# Minibinder variants against a bacterial penicillinase repressor

Target, penicillinase repressor: MPQLKESELEVLRILWEQGPQKPAEIQEQFAWIIENGTLRSVLRGLVESGHATREKQGKAYFYRASASKRNMLSKMFRRMADVFTGGSPAELITQLVQAEKLSPDEIEQLRQIAQDEPKRPKKKQRK

Starting binder: PSPDDAINYIGALLFALLARLLERLMPTMSPAERERMIRAFKSMAREFLVMIRSGDGEGEEEVAEALEFADALDDAEEERRRRRR

In silico complex, binder last:
């Protein structure tokens, strides 16, 4: 995926700070002047790339950031696992812990990010 | 600590670890693999940075440092291309 442009990042900032917003509200909060047509093109691109979703309520579309911080981090972890290890999140974790000493809690958090949806929280007391 | 604080910390740690791993593995990669990995890393780091800046900003400095590191890897890759004459 190519880099997000400055306008795309500004939209995402506004959506994460303010929650769901209409285009007019987003335009008002931009750090610089952006034309309505340009903003709508940026919003369309963000929806197409999966960084935002939209929902029609009444006569207006509301846009929101698609992923929680956790979901975004999980997607990134999987993409890196694809590149680094041919798709094995467990192998990536193994390589990461070899590169740096990590606490058991840090390892568990990385494992949860790699798996996205553990069935339930694990208890740490195998010692 | 809130769930957002925990995820910001783990995200910053992940980027730092990935940057070190990437640096270690770069010499064994083809030029195409290096470019793809650096680009993917930078794209994801920028997205995460925007997200943590929307809150308390915890972990922002660490992720920004990882981006600076990725820029240095890009510079090294560009210099490697320059060896062709």

All structures and binding changes described here are computational predictions, not laboratory measurements.

## Helix 2 and the middle of helix 1

The first substitution, S43E, replaces a serine on binder helix 2 that has no stable target contact. The sequence containing it is predicted to bind more tightly and becomes the working design. Glu43 only grazes target Gln3, but its negative charge may suit nearby target Arg79.

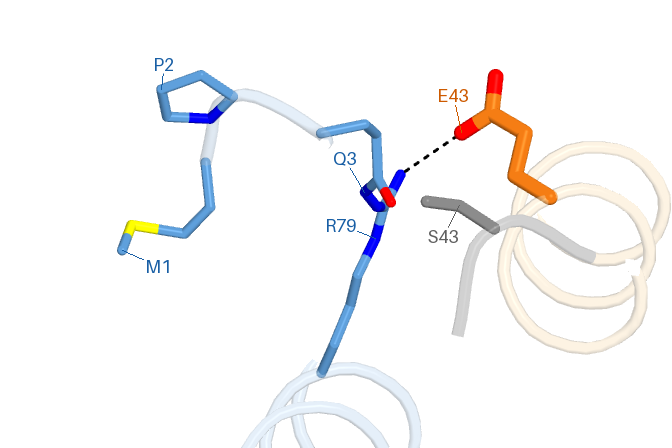
S43E beside target Gln3 and Arg79, with the old side chain gray, the new one orange and target residues blue. In every panel, a dashed line is a polar contact in that particular model; the text follows the consensus of the predictions, so the two can differ.

L17Y alters a helix 1 leucine that rests against target Leu96, Glu100 and Leu102. Given this substitution, the binder is predicted to bind worse, so Leu17 stays. Tyr17 hydrogen bonds to target Gln95 and touches Leu96 and Ala99, but neither it nor binder Leu13 reaches target Leu102. The new bond probably cannot repay the lost packing.

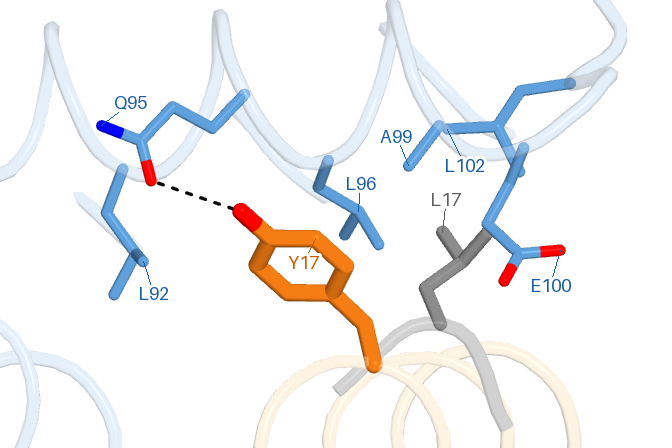
L17Y among target Gln95, Leu96, Ala99, Glu100 and Leu102.

F41H replaces a helix 2 phenylalanine lying against target Met80. This variant is a better predicted binder than the working design and takes its place. His41 has no consistent target contact here. Binder Glu47 gains target Lys5, while binder Leu25 and Met51 lose target Phe84 and Lys69, respectively. These changes do not readily explain the gain.

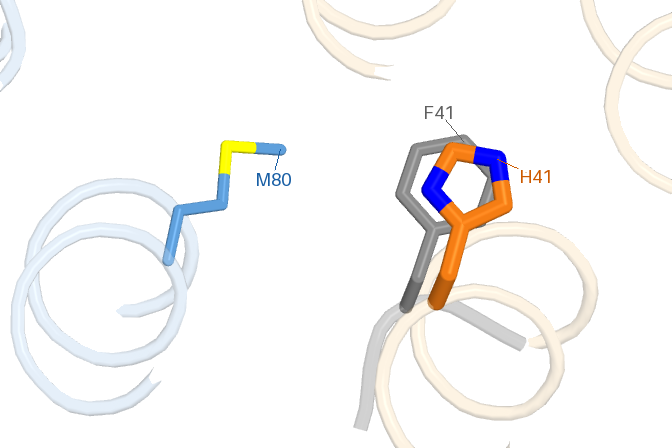
F41H next to target Met80.

## Helix 2 near target Val83 and Phe84

M37A shortens a helix 2 methionine that touches target Val83 and Phe84. It brings neither gain nor loss in predicted binding and is set aside. Ala37 still reaches Phe84, suggesting that the long side chain is dispensable.

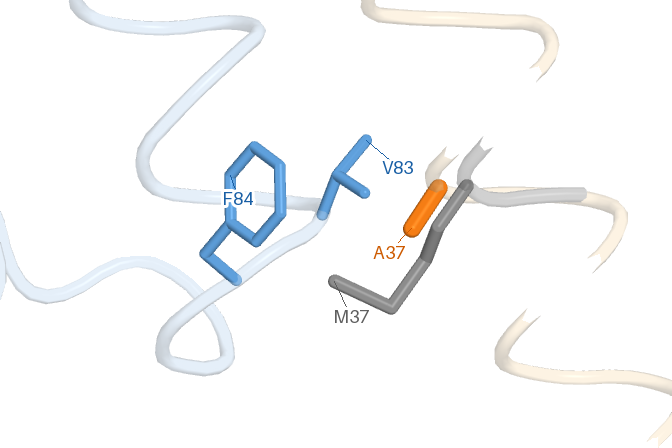
M37A beside target Val83 and Phe84.

In A6S/L14V/R36I/R46K, the main contact altered is that of helix 1 Leu14 with target Phe77 and Met80. Binder Ala6, Arg36 and Arg46 only brush target Gln109, Val83 and Glu6, respectively. The sequence is predicted to bind far more loosely and is discarded. Its placement on the target is too uncertain to assign contacts. A short, branched valine might underfill the Leu14 site, but no substitution is isolated.

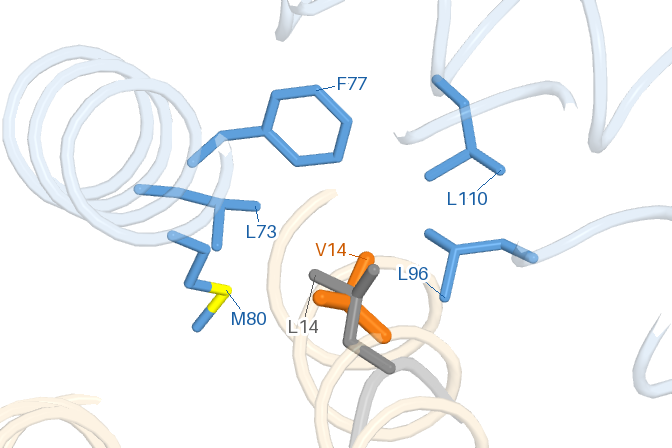
L14V with target Leu73, Phe77, Met80, Leu96 and Leu110.

M37F puts a ring in place of the methionine beside target Val83 and Phe84. The binder is expected to bind about as before, and Met37 remains. Phe37 keeps both contacts. With alanine, methionine and phenylalanine performing alike, size seems to matter little here.

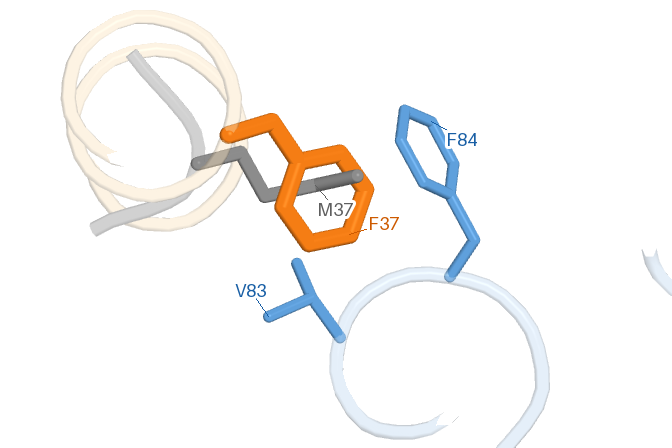
M37F beside target Val83 and Phe84.

## Helix 1 and its neighbors

I10D/R36N/F48L alters binder Ile10, which touches target Gln109; Arg36, which skims target Val83; and Phe48, which lies on target Leu73 and Met76. The variant is a far worse predicted binder and is not kept. Asp10 forms a salt bridge with target Arg70 and touches Ile113, Asn36 still skims Val83, and Leu48 retains only Met76. Binder Asn8 also loses its hydrogen bond to target Lys69. Placing a charge among nonpolar residues and removing the ring could both contribute.

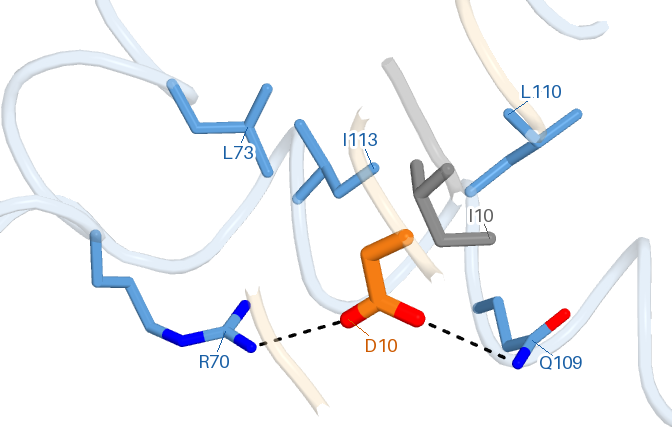
I10D among target Arg70, Leu73, Gln109, Leu110 and Ile113.

D4K/L17V/L21T changes three helix 1 residues. Asp4 forms a salt bridge with target Lys69, Leu17 meets target Leu96, Glu100 and Leu102, and Leu21 meets target Phe84, Gln95 and Leu96. Predicted binding falls sharply, and the variant is dropped. No reliable binding geometry emerges. Plausibly, Lys4 repels target Lys69, while valine and threonine cover less surface and favor helices less than leucine.

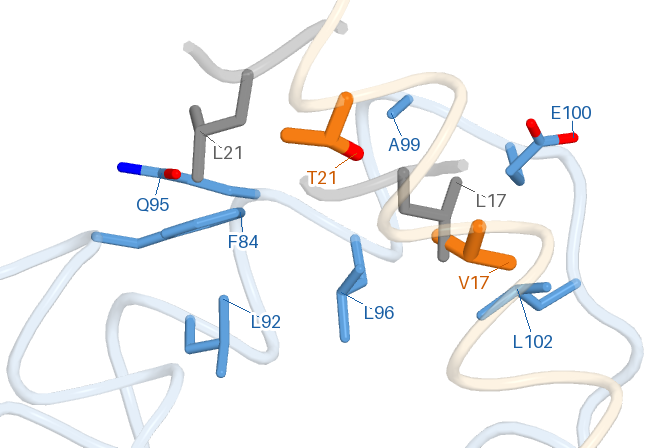
L17V/L21T facing target Phe84, Gln95, Leu96, Glu100 and Leu102.

D4N/L13R/M37A/S54G removes the charge that pairs binder Asp4 with target Lys69 and replaces helix 1 Leu13, which touches target Leu102 and Glu106. It also shortens Met37, beside target Val83 and Phe84, and loop residue Ser54, which grazes target Glu17. This sequence is predicted to bind more tightly, and all four substitutions enter the working design. Arg13 forms salt bridges with target Glu100 and Glu106, and binder Ile10 gains target Leu110. Asn4 and Ala37 make only faint contacts, and Gly54 none that persist. Charge pairing by Arg13 is a likely contributor, though it is not tested alone.

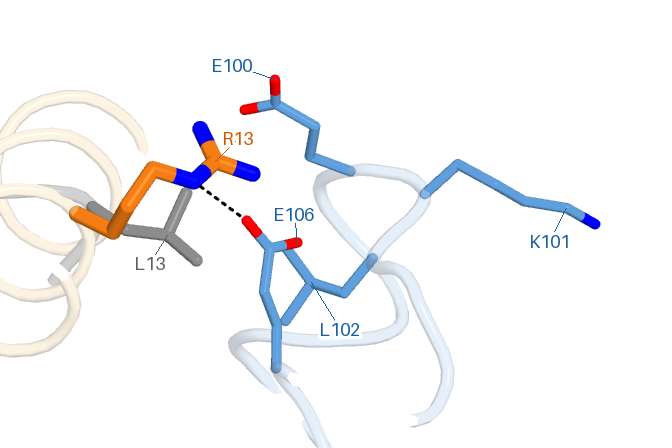
L13R near target Glu100, Leu102 and Glu106.

I10V/L18F/E43K/M44D alters two residues on each helix. Binder Ile10 touches target Glu106, Gln109 and Leu110, and Leu18 touches target Met80, Phe84 and Leu96. Binder Glu43 lightly meets target Gln3 and Arg79, while Met44 covers target Met76, Arg79 and Met80. With these substitutions the binder is expected to bind far worse, so none is retained. The binder shifts on the target, with Phe18 now against target Met76, Phe77, Met80 and Leu92. Val10 loses Gln109, Lys43 has no lasting contact, and Asp44 trades its packing for a salt bridge to Arg79. Crowding at position 18 and lost nonpolar cover at 44 are possible causes.

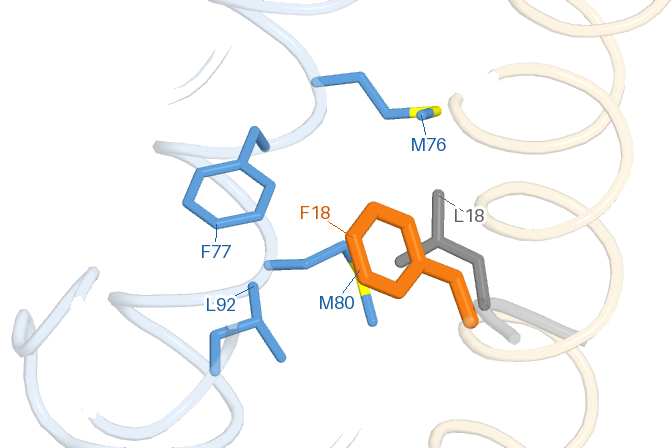
L18F with target Met76, Phe77, Met80 and Leu92, the old binder overlaid on the new pose.

F15M replaces a helix 1 ring that rests on target Met76 and Met80. The variant is about as good a predicted binder as the working design, which keeps Phe15. Met15 only brushes target Leu73 and Met76. Binder Leu18 loses target Phe84, and binder Arg53 gains a salt bridge to target Glu6. The ring appears to be nonessential.

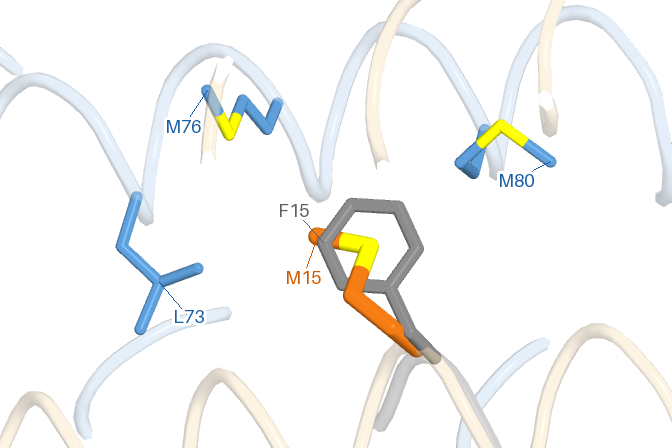
F15M near target Leu73, Met76 and Met80.

## The helix ends and the face of helix 2

V50I enlarges a valine near the end of helix 2 that contacts target Glu6, Leu9 and Glu10. Predicted binding is essentially level, and Val50 stays. Ile50 touches the same three residues, so its extra carbon apparently adds little.

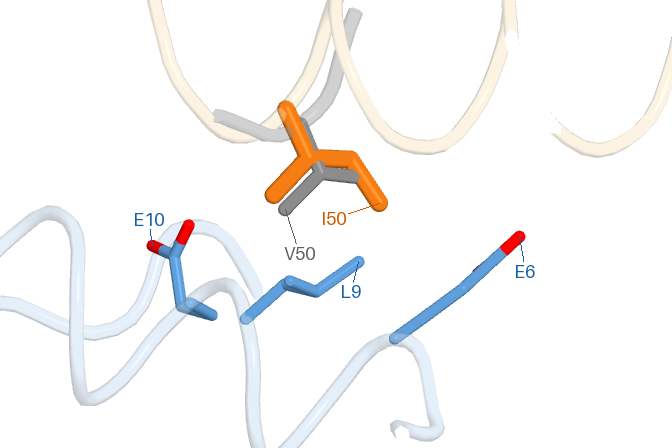
V50I against target Glu6, Leu9 and Glu10.

I7T/Y9A/L25R spans helix 1. Binder Ile7 lies against target Lys69, Arg70 and Leu73, Tyr9 hydrogen bonds to target Glu106, and Leu25 grazes target Phe84 and Gln95. The sequence is predicted to bind with similar tightness and is not carried forward. Thr7 preserves all three contacts, Ala9 loses the hydrogen bond, and Arg25 hydrogen bonds to Gln95 and the Phe84 backbone. Gains and losses may cancel, or each may be small.

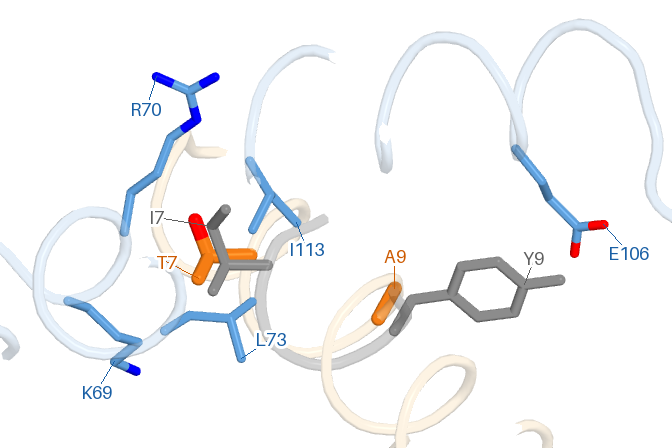
I7T/Y9A with target Lys69, Arg70, Leu73 and Glu106.

F48H alone replaces the helix 2 phenylalanine on target Leu73 and Met76. The binder is expected to bind far worse, and Phe48 is retained. His48 keeps Met76 but loses Leu73, as Leu48 did earlier. New contacts between binder Met51 and target Lys69 evidently do not compensate. The site probably needs a large, nonpolar ring that spans both residues.

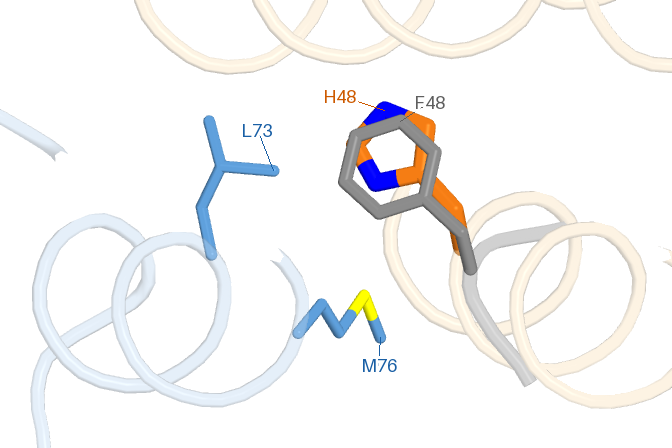
F48H against target Leu73 and Met76.

A40T/M44L/E47S changes successive turns of helix 2. Binder Ala40 just reaches target Val83, Met44 covers target Met76, Arg79 and Met80, and Glu47 touches target Leu9. The variant is a better predicted binder and becomes the working design. Thr40 sits more firmly on Val83, Leu44 keeps all three partners, and Ser47 lightly meets target Gln3, Leu4, Leu9 and Met76. Binder Ala37, Glu43 and Arg53 also gain contacts with target Val83, Gln3 and Glu6, respectively. Helix 2 may seat more closely, although individual contributions are unresolved.

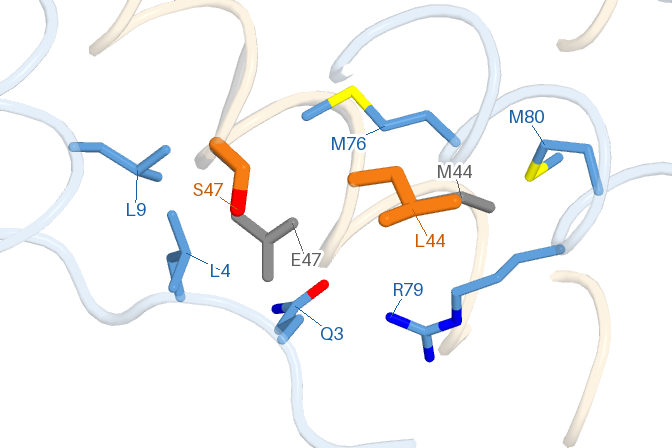
M44L/E47S facing target Gln3, Leu4, Leu9, Met76, Arg79 and Met80.

I7E/R13M/L44W/S47H alters binder Ile7, on target Lys69 and Arg70, and binder Arg13, paired with target Glu106. It also enlarges Leu44 and Ser47, with the contacts just described. Predicted binding is much weaker, and the variant is dropped. Glu7 gains a salt bridge to Arg70, whereas Met13 touches target Glu106 and Leu110 without charge pairing. Trp44 extends to target Gln3 and Lys75, His47 rests on target Leu9, and binder Ile10 loses Glu106 and Leu110. Added bulk on helix 2 and the lost arginine may both be costly.

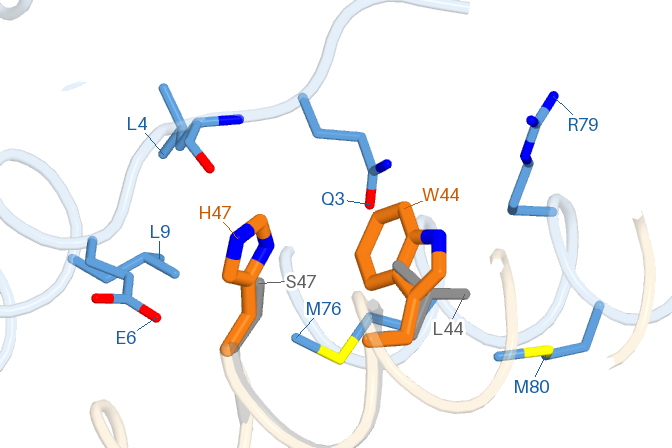
L44W/S47H near target Gln3, Leu9, Met76, Arg79 and Met80.

## What the predictions favor

The best design carries D4N/L13R/M37A/A40T/F41H/S43E/M44L/E47S/S54G. It has a confidently modelled interface and is predicted to bind far better than the starting binder.

Final binder: PSPNDAINYIGARLFALLARLLERLMPTMSPAERERAIRTHKELARSFLVMIRGGDGEGEEEVAEALEFADALDDAEEERRRRRR

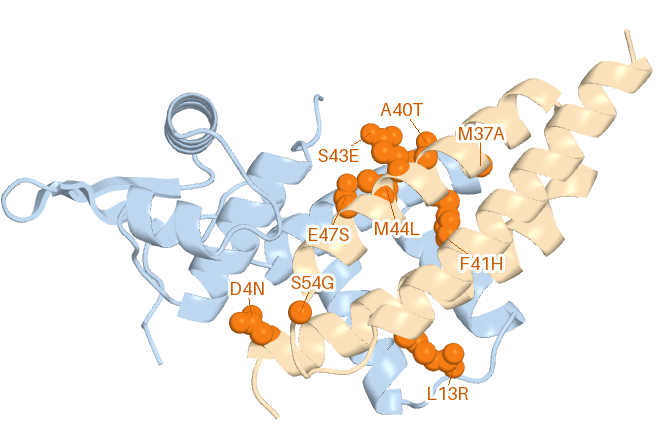
The final complex, with the target pale blue, the binder pale orange and side chains that differ from the start as orange spheres.

The predictions favor a nonpolar binder face over target Leu73, Met76, Phe77, Met80, Phe84, Leu96 and Leu102. The clearest preferences, each from a single substitution, are phenylalanine over histidine at binder position 48 and leucine over tyrosine at 17. Evidence from combined substitutions also supports isoleucine at 10, leucine at 14, 18 and 21, and a medium nonpolar side chain, leucine or methionine, at 44.

Around this core, the favored binder has Glu43 near target Arg79, Arg13 paired with target Glu106, His41 beside target Met80, and the compact Thr40 and Ser47. Binder positions 15, 37 and 50 tolerate the nonpolar alternatives tried.

The predictions disfavor variants that shorten the core leucines, add bulky rings at binder position 18 or 44, or put aspartate at 10 or 44, though each was tested only in combination. A new salt bridge or hydrogen bond is not enough to improve predicted binding when nonpolar packing is disrupted along with it.